The target was the transcriptional repressor SmtB from Chloroflexota: MAKDKVTPAVASDLANLFDALSDPTRILIISALLDGEVGVSELVERLGLTKSAVSHQLRGLRDKRLIRTRKQGRNVFVCLDDDHVIELFKRGLDHVLHG

The starting antibody Fv (heavy chain H: and light chain L:, each numbered sequentially; unprefixed residues are the target's): VH: QVQLPESGPRLVKPSETLSLTCSVSGEPIDEFLDRWTWIRQHPGKGLEWIGNIKFFGIMWYSPSLKTRLTISIDTSKNQFYLRLNSATAADTAVYYCARTSVKSAGSRGRFRYIDVWGQGTTVTVSS VL: DIVMTQSPLSLPVTPGEPASISCRSSQSLVSSSGLNLLDWYLQKPGQSPQLLIYLASNRASGVPDRFSGSGSGTYFTLKISRVEAEDVGVYYCMQGLQITPTFGQGTKVEIK

Here is the predicted structure of the unmutated complex.
Amino acid sequence: MAKDKVTPAVASDLANLFDALSDPTRILIISALLDGEVGVSELVERLGLTKSAVSHQLRGLRDKRLIRTRKQGRNVFVCLDDDHVIELFKRGLDHVLHG
Amino acid sequence: QVQLPESGPRLVKPSETLSLTCSVSGEPIDEFLDRWTWIRQHPGKGLEWIGNIKFFGIMWYSPSLKTRLTISIDTSKNQFYLRLNSATAADTAVYYCARTSVKSAGSRGRFRYIDVWGQGTTVTVSS
Amino acid sequence: DIVMTQSPLSLPVTPGEPASISCRSSQSLVSSSGLNLLDWYLQKPGQSPQLLIYLASNRASGVPDRFSGSGSGTYFTLKISRVEAEDVGVYYCMQGLQITPTFGQGTKVEIK
Repeated sequence: MAKDKVTPAVASDLANLFDALSDPTRILIISALLDGEVGVSELVERLGLTKSAVSHQLRGLRDKRLIRTRKQGRNVFVCLDDDHVIELFKRGLDHVLHG
Repeated sequence: QVQLPESGPRLVKPSETLSLTCSVSGEPIDEFLDRWTWIRQHPGKGLEWIGNIKFFGIMWYSPSLKTRLTISIDTSKNQFYLRLNSATAADTAVYYCARTSVKSAGSRGRFRYIDVWGQGTTVTVSS
Repeated sequence: DIVMTQSPLSLPVTPGEPASISCRSSQSLVSSSGLNLLDWYLQKPGQSPQLLIYLASNRASGVPDRFSGSGSGTYFTLKISRVEAEDVGVYYCMQGLQITPTFGQGTKVEIK
């Protein structure tokens, strides 16, 4: 029998990934990053949240490897971890808009 | 070949709303990676970026204009729109619609540039 | 906002000779992964702007090889190795580091 790549451990990792995305604020953050990196101050302004609330959400996304951050002087910039995150968002959006 | 003709009133009275339409031809407006963009050029001055929209409604606006600015899109008409409220003489300009393409540099991330421009339309704000 | 400053603002040229335009940014334009997010556009007389250079040094499709871009961080240069009559117009740099980009003031290139 060929080895099944969807093992119980992989299934658990996939479940945790989708759980990390089950927050409307996190989805809105991802949607703002589709074009490349964005400064945290621009994200705060767009979302209408406090800086600490945005930072909390960004930590949750970063812990699940959905985003990356970098510092440049006093500024913090955020981008999606890789193109797979964009594809995941796109497929979900297509389903919701057509569904 | 993508074309982006702008249309709308060429004369707007002060305090009224400046409204423009961009009619996209040669491609559907609902491409996931594209942003539909407005840029203006004041008389005798340079280019000023106004804002953009993705087909599913995600907008970015110039900080200096955001309180007066609305960009919207109608995919069924293949059009996107500019509304700039409370117009003043300072809003007199040539207005361009444009396509901003989002490109991948692989592991180095994404970048953007403006690859298609409309011909521009002059809007004068005067009594 | 990142301020983009071009020099010179007016550049009279003689056909066949080189030309150089500089663009300075108030902040580094280097992305998290090392890309220089600066583009150059040309607006010929009576026309809409067109893309010339992206990522500081890459020529857009159809742009002649007499155009070259260089620079990194906060200082960038556009060079025309041998100016031709069709190269007249206004050249703009634009930063793309911020999601809300900004243009330089423009450099008007015209024949002496």

Every structure and every gain, loss or lack of change described here was computed rather than measured.

The first mutant, L:p.Ser32Tyr + L:p.Leu97Phe, had a neutral predicted effect against the starting design. In CDR-L1, L:Ser32 had hydrogen-bonded to Glu37. The tyrosine instead lay against Glu37, Arg68, Arg70 and Cys79 and bonded to Arg68, while L:Phe97 in CDR-L3 settled against Phe77. Added packing may simply have offset the lost bonds, and the start remained the reference.

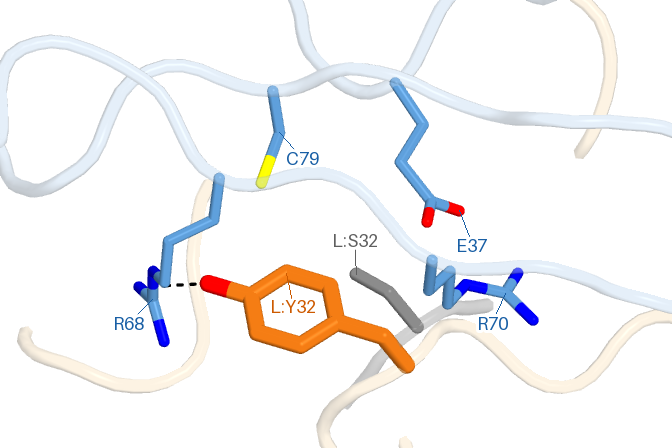
L:p.Ser32Tyr beside Glu37, Arg68, Arg70 and Cys79, with the old side chain gray, the new one orange and target residues blue. Throughout, dashed lines are the polar contacts of just the one model drawn; a bond that most other predictions lack is treated as absent in the text.

For H:p.Phe32Ile, the predicted effect was negative. This CDR-H1 phenylalanine had covered Leu34, Ile86, Phe89 and Lys90, whereas isoleucine reached only Lys90. A new salt bridge from H:Glu31 to Lys90 did not compensate. The smaller, branched side chain probably fitted this largely hydrophobic patch less well, and it was dropped.

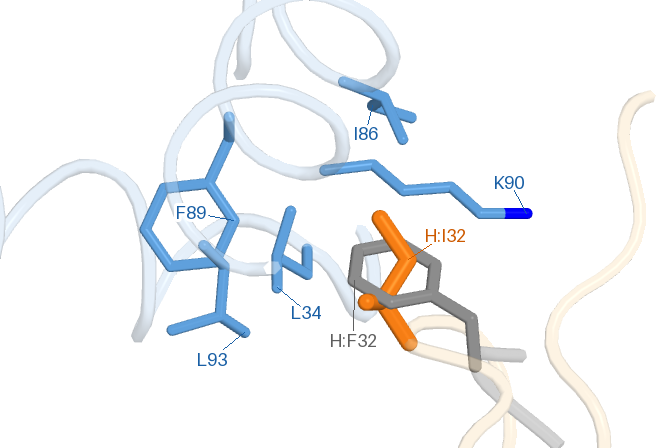
H:p.Phe32Ile with Leu34, Ile86, Phe89, Lys90 and Leu93.

H:p.Trp60Arg had a strongly negative predicted effect and was rejected. The CDR-H2 tryptophan had rested on Ala32, Val38 and Arg46, but the mutant could not be placed reliably on the target. Removing a broad ring and bringing a positive charge toward Arg46 were both plausible causes.

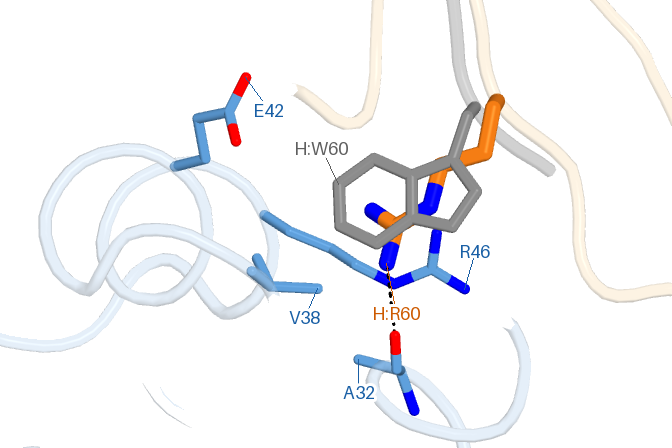
H:p.Trp60Arg with Ala32, Val38, Glu42 and Arg46.

With H:p.Arg35Ser, the predicted effect was positive, and this mutant became the reference. The CDR-H1 arginine had formed a salt bridge with Asp35, which serine replaced with a hydrogen bond. L:Ile99 gained a backbone bond with Glu37, and L:Ser32 switched its bonding from Glu37 to Arg68. Since H:Lys54 and H:Arg112 already met Asp35, a small neutral donor may have relieved crowding among positive side chains.

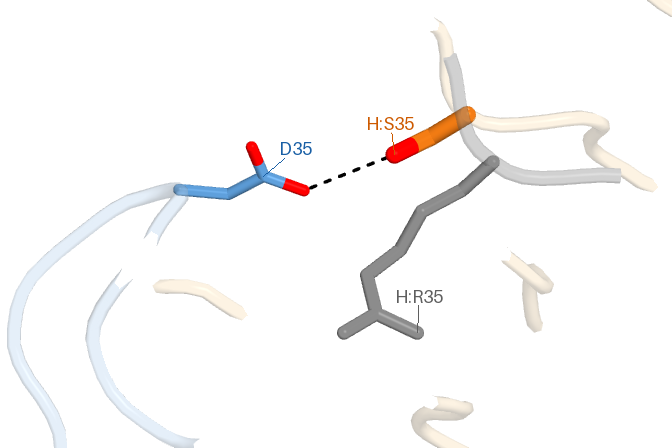
H:p.Arg35Ser next to Asp35.

The pair H:p.Arg110Tyr + L:p.Ile99Leu gave a large negative predicted effect. In CDR-H3, tyrosine kept contact with Ile86 but offered only a hydrogen bond to Asp83, where arginine had made salt bridges to Asp83 and Glu87. In CDR-L3, leucine left Asp35 and Glu37 for Glu42. The binder shifted, and H:Trp60 came off Val38. Either the lost charge pairing or the displacement could have been responsible, and neither mutation was kept.

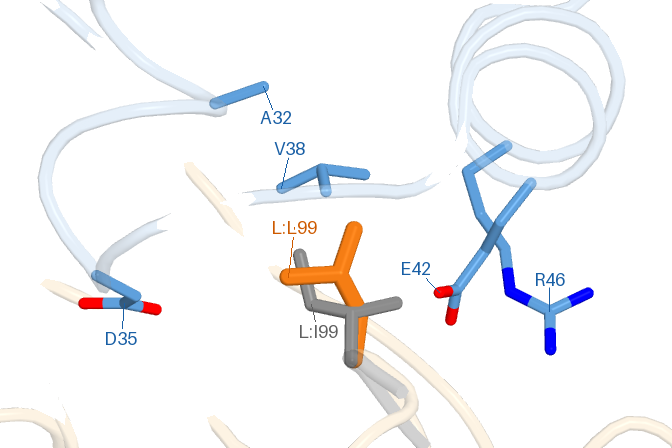
L:p.Ile99Leu with Ala32, Asp35, Val38, Glu42 and Arg46, the old binder overlaid on the new pose.

H:p.Val102Ile + H:p.Ala105Val + L:p.Ser31Asn produced a positive predicted effect, and all three were carried forward. Their own contacts explained little. H:Ile102 grazed Leu34 and Asp35, much as valine had grazed Asp35; H:Val105, like alanine, made no lasting contact; and L:Asn31 only came within brushing distance of Glu37 and Arg70. Elsewhere, H:Trp60 reached Glu42, and H:Ser104 and the H:Ser107 backbone gained bonds to Asp83. CDR-H3 may have settled more favorably, though no single mutation could be credited.

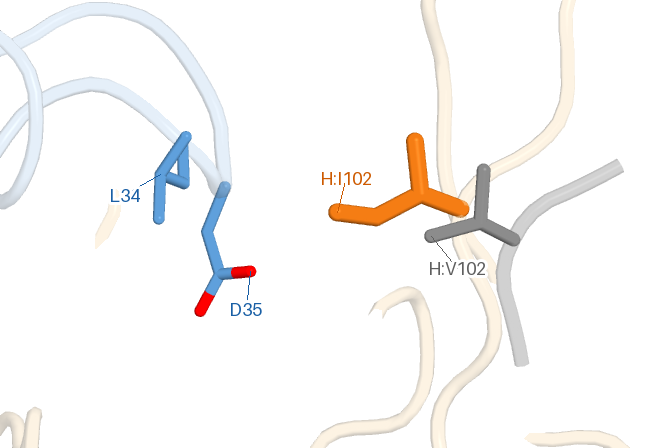
H:p.Val102Ile near Leu34 and Asp35.

The predicted effect of H:p.Ile102Asn + H:p.Ser107Arg, both in CDR-H3, was positive, making this the new reference. Where isoleucine had hardly touched the target, asparagine hydrogen-bonded to Asp35 and the Leu34 backbone. Arginine preserved the serine's backbone bond with Asp83 and added a salt bridge to Asp82, while H:Leu33 gained contact with Ile86. Both substitutions appeared to suit these acidic loops, but their contributions were not separated.

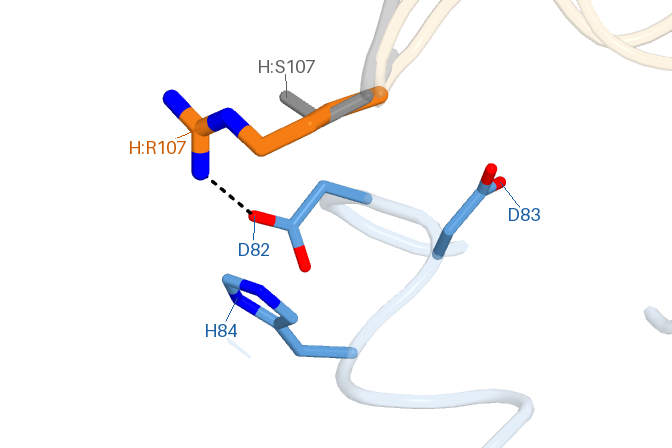
H:p.Ser107Arg with Asp82, Asp83 and His84.

H:p.Ile58Trp + L:p.Ile99Tyr was negative in its predicted effect and was set aside. The CDR-H2 tryptophan extended the isoleucine's contact with Ser31 to Ala32 and Arg46. The tyrosine gave up Val38 and bonded to Asp35 and, through its backbone, Glu42. Meanwhile H:Ser35 lost Asp35, H:Phe56 lost Leu34 and H:Leu33 lost Ile86. The larger rings seemed to gain their contacts at the expense of established ones.

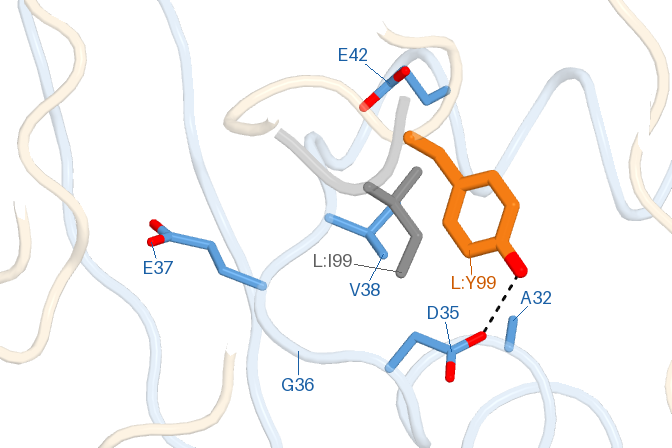
L:p.Ile99Tyr with Ala32, Asp35, Gly36, Glu37, Val38 and Glu42.

A negative predicted effect followed H:p.Phe32Trp + H:p.Ile58Ser + H:p.Arg107Tyr, so the reference stood. Tryptophan held Lys90 and Leu93 but lost Leu34, Ile86 and Phe89. H:Ser58 exchanged packing on Ser31 for a hydrogen bond to Arg46, and H:Tyr107 traded the Asp82 salt bridge for contact with His84. Blame could not be assigned, but both a smaller and a larger residue at H:32 had now lost the same hydrophobic partners, suggesting that shape mattered.

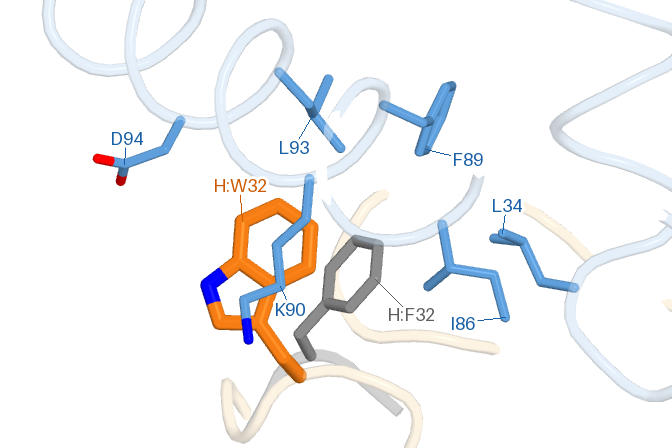
H:p.Phe32Trp with Leu34, Ile86, Phe89, Lys90, Leu93 and Asp94.

H:p.Arg112Lys was predicted to make no real difference and was not adopted. The CDR-H3 arginine had packed against Asp35 and bonded to its backbone, whereas lysine scarcely reached it. Those contacts appeared dispensable, at least with the charge retained and H:Arg107 gaining packing on Asp82.

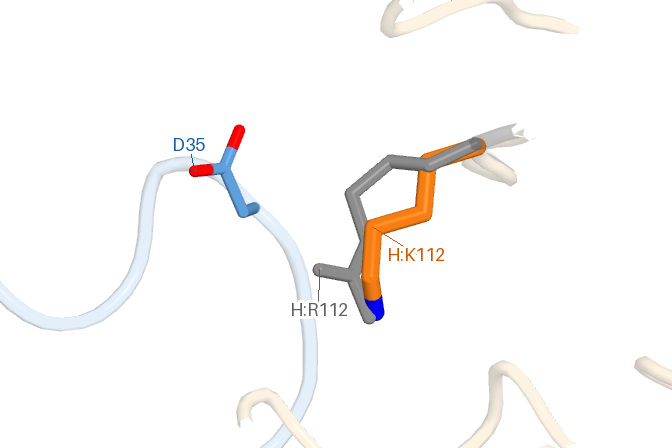
H:p.Arg112Lys next to Asp35.

For H:p.Ser35Tyr + H:p.Asn102Asp, the predicted effect was strongly negative, and the pair was discarded. Both original residues had hydrogen-bonded to Asp35, and the mutant yielded no trustworthy binding arrangement. Tyrosine may have overfilled the space, while aspartate would have swapped a hydrogen-bond donor for a negative charge facing another.

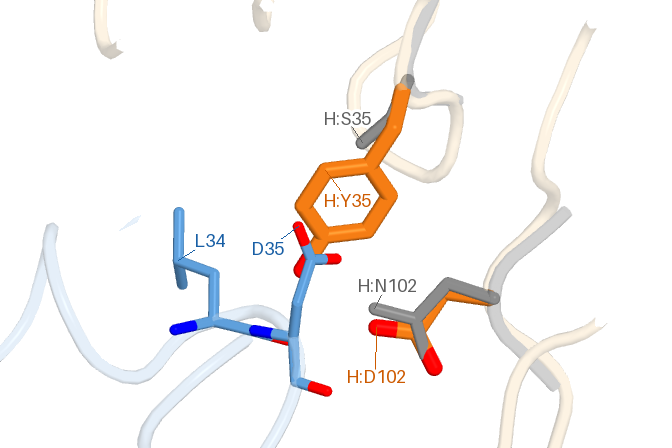
H:p.Asn102Asp and H:p.Ser35Tyr with Leu34 and Asp35, the mutant overlaid on the earlier design's pose.

H:p.Ser104Arg + H:p.Arg108Trp + L:p.Ser28Pro had a negative predicted effect and went no further. H:Arg104 turned a hydrogen bond with Asp83 into a salt bridge. H:Arg108 had engaged Asp81 and Asp82, including a salt bridge to Asp81, despite lying near the like-charged Arg68; tryptophan moved to Asp83 and His84 instead. L:Pro28 lost a faint contact with Gln72. H:Arg107 also lost its backbone bond to Asp83, and H:Phe32 left Leu34, so a rearranged CDR-H3 may have cost more than the new charge pairing supplied.

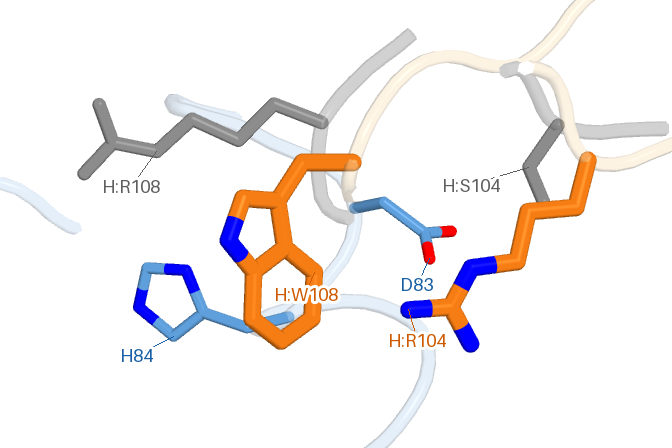
H:p.Arg108Trp and H:p.Ser104Arg with Asp83 and His84, the old binder overlaid on the new pose.

The aromatic exchange H:p.Trp60Tyr gave a negative predicted effect, and tryptophan stayed. Tyrosine kept Arg46 and bonded to the Ala32 backbone, but no longer packed on Ala32, Val38 or Glu42, and H:Ser35 lost its bond to Asp35. Together with the arginine result, this suggested that the site needed the full breadth of the indole ring.

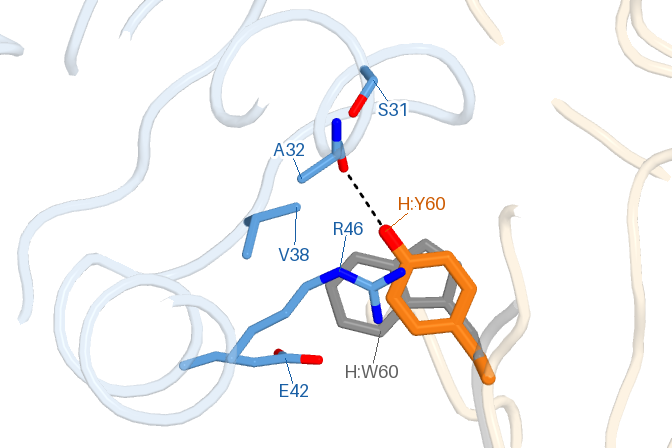
H:p.Trp60Tyr with Ser31, Ala32, Val38, Glu42 and Arg46.

L:p.Ser32Ile + L:p.Ile99Met came out neutral in its predicted effect, leaving the reference unchanged. L:Ile32 lost the serine's side-chain bond to Glu37, kept the backbone one, and spread over Arg68, Thr69, Arg70, Val78 and Cys79. Methionine added Leu33 and Gly36 to the existing contacts with Asp35 and Val38. As with tyrosine at L:32, wider contact brought no evident advantage.

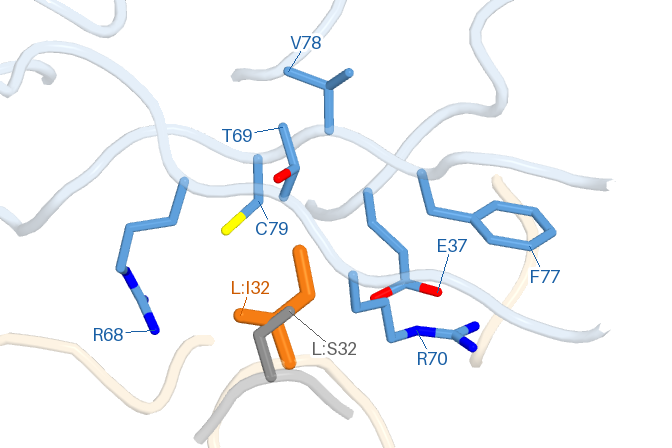
L:p.Ser32Ile with Glu37, Arg68, Thr69, Arg70, Phe77, Val78 and Cys79.

No appreciable effect was predicted for H:p.Pro28Ser + H:p.Ile58Val + L:p.Ile99Val, and none was retained. H:28 stayed clear of the target with either residue, H:Val58 still met Ser31, and L:Val99 held Val38 while releasing Asp35. The shorter side chains apparently preserved enough of the packing.

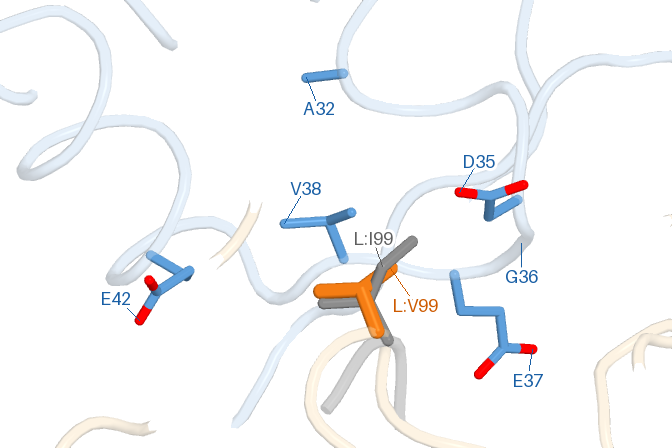
L:p.Ile99Val with Ala32, Asp35, Gly36, Glu37, Val38 and Glu42.

H:p.Arg110Lys + H:p.Arg112Asn + L:p.Ser32Arg had a large negative predicted effect and was rejected. The original residues had engaged Asp83 and Ile86, Asp35, and Glu37, respectively, but no dependable complex emerged for the mutant. Lysine may have replaced the guanidinium poorly, asparagine removed a charge near Asp35, and L:Arg32 may have been repelled by Arg68 and Arg70. These possibilities could not be distinguished.

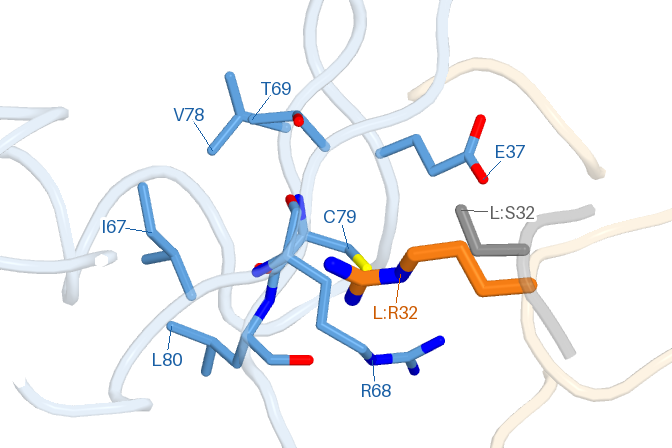
L:p.Ser32Arg with Glu37, Ile67, Arg68, Thr69, Val78, Cys79 and Leu80, the mutant overlaid on the earlier design's pose.

The best design carried H:p.Arg35Ser + H:p.Val102Asn + H:p.Ala105Val + H:p.Ser107Arg + L:p.Ser31Asn. It had a confidently modelled interface and was predicted to be far better than the start: VH: QVQLPESGPRLVKPSETLSLTCSVSGEPIDEFLDSWTWIRQHPGKGLEWIGNIKFFGIMWYSPSLKTRLTISIDTSKNQFYLRLNSATAADTAVYYCARTSNKSVGRRGRFRYIDVWGQGTTVTVSS VL: DIVMTQSPLSLPVTPGEPASISCRSSQSLVNSSGLNLLDWYLQKPGQSPQLLIYLASNRASGVPDRFSGSGSGTYFTLKISRVEAEDVGVYYCMQGLQITPTFGQGTKVEIK

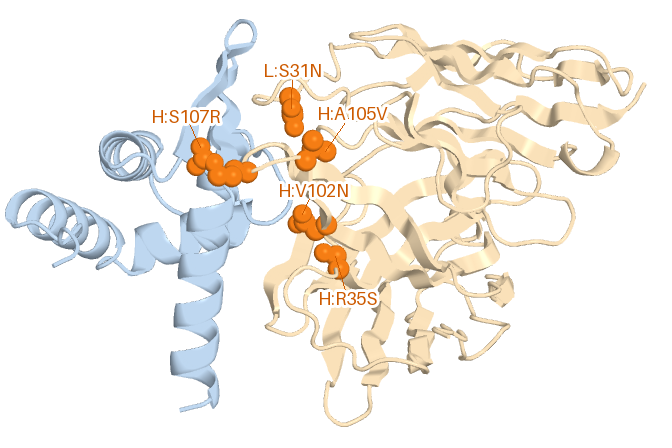
The final complex, with the target pale blue, the binder pale orange and side chains that differ from the start as orange spheres.

Overall, the predictions favored closely fitted aromatics on the target's helical surfaces: phenylalanine at H:32 against Leu34, Ile86, Phe89, Lys90 and Leu93, and tryptophan at H:60 across Ala32, Val38, Glu42 and Arg46. H:Phe56 added cover on Leu34 and Leu93, though it was never varied. Around Asp35 they favored compact neutral donors, H:Ser35 and H:Asn102, beside the H:Lys54 salt bridge, with either arginine or lysine at H:112. The acidic stretch from Asp81 to Asp83 was best met by arginines at H:107, H:108 and H:110 with serine at H:104, although that evidence came from combined mutations.

There was more freedom at L:32 (serine, tyrosine or isoleucine), H:58 (isoleucine or valine) and L:99 (isoleucine, valine or methionine), but extra packing there brought no predicted gain. The predictions argued most directly against replacing H:Phe32 or H:Trp60. More tentatively, they disfavored bulk or negative charge beside Asp35, loss of the arginines facing the acidic stretch, positive charge at L:32, and leucine or tyrosine at L:99, both of which moved toward Glu42 in mutants that fared worse.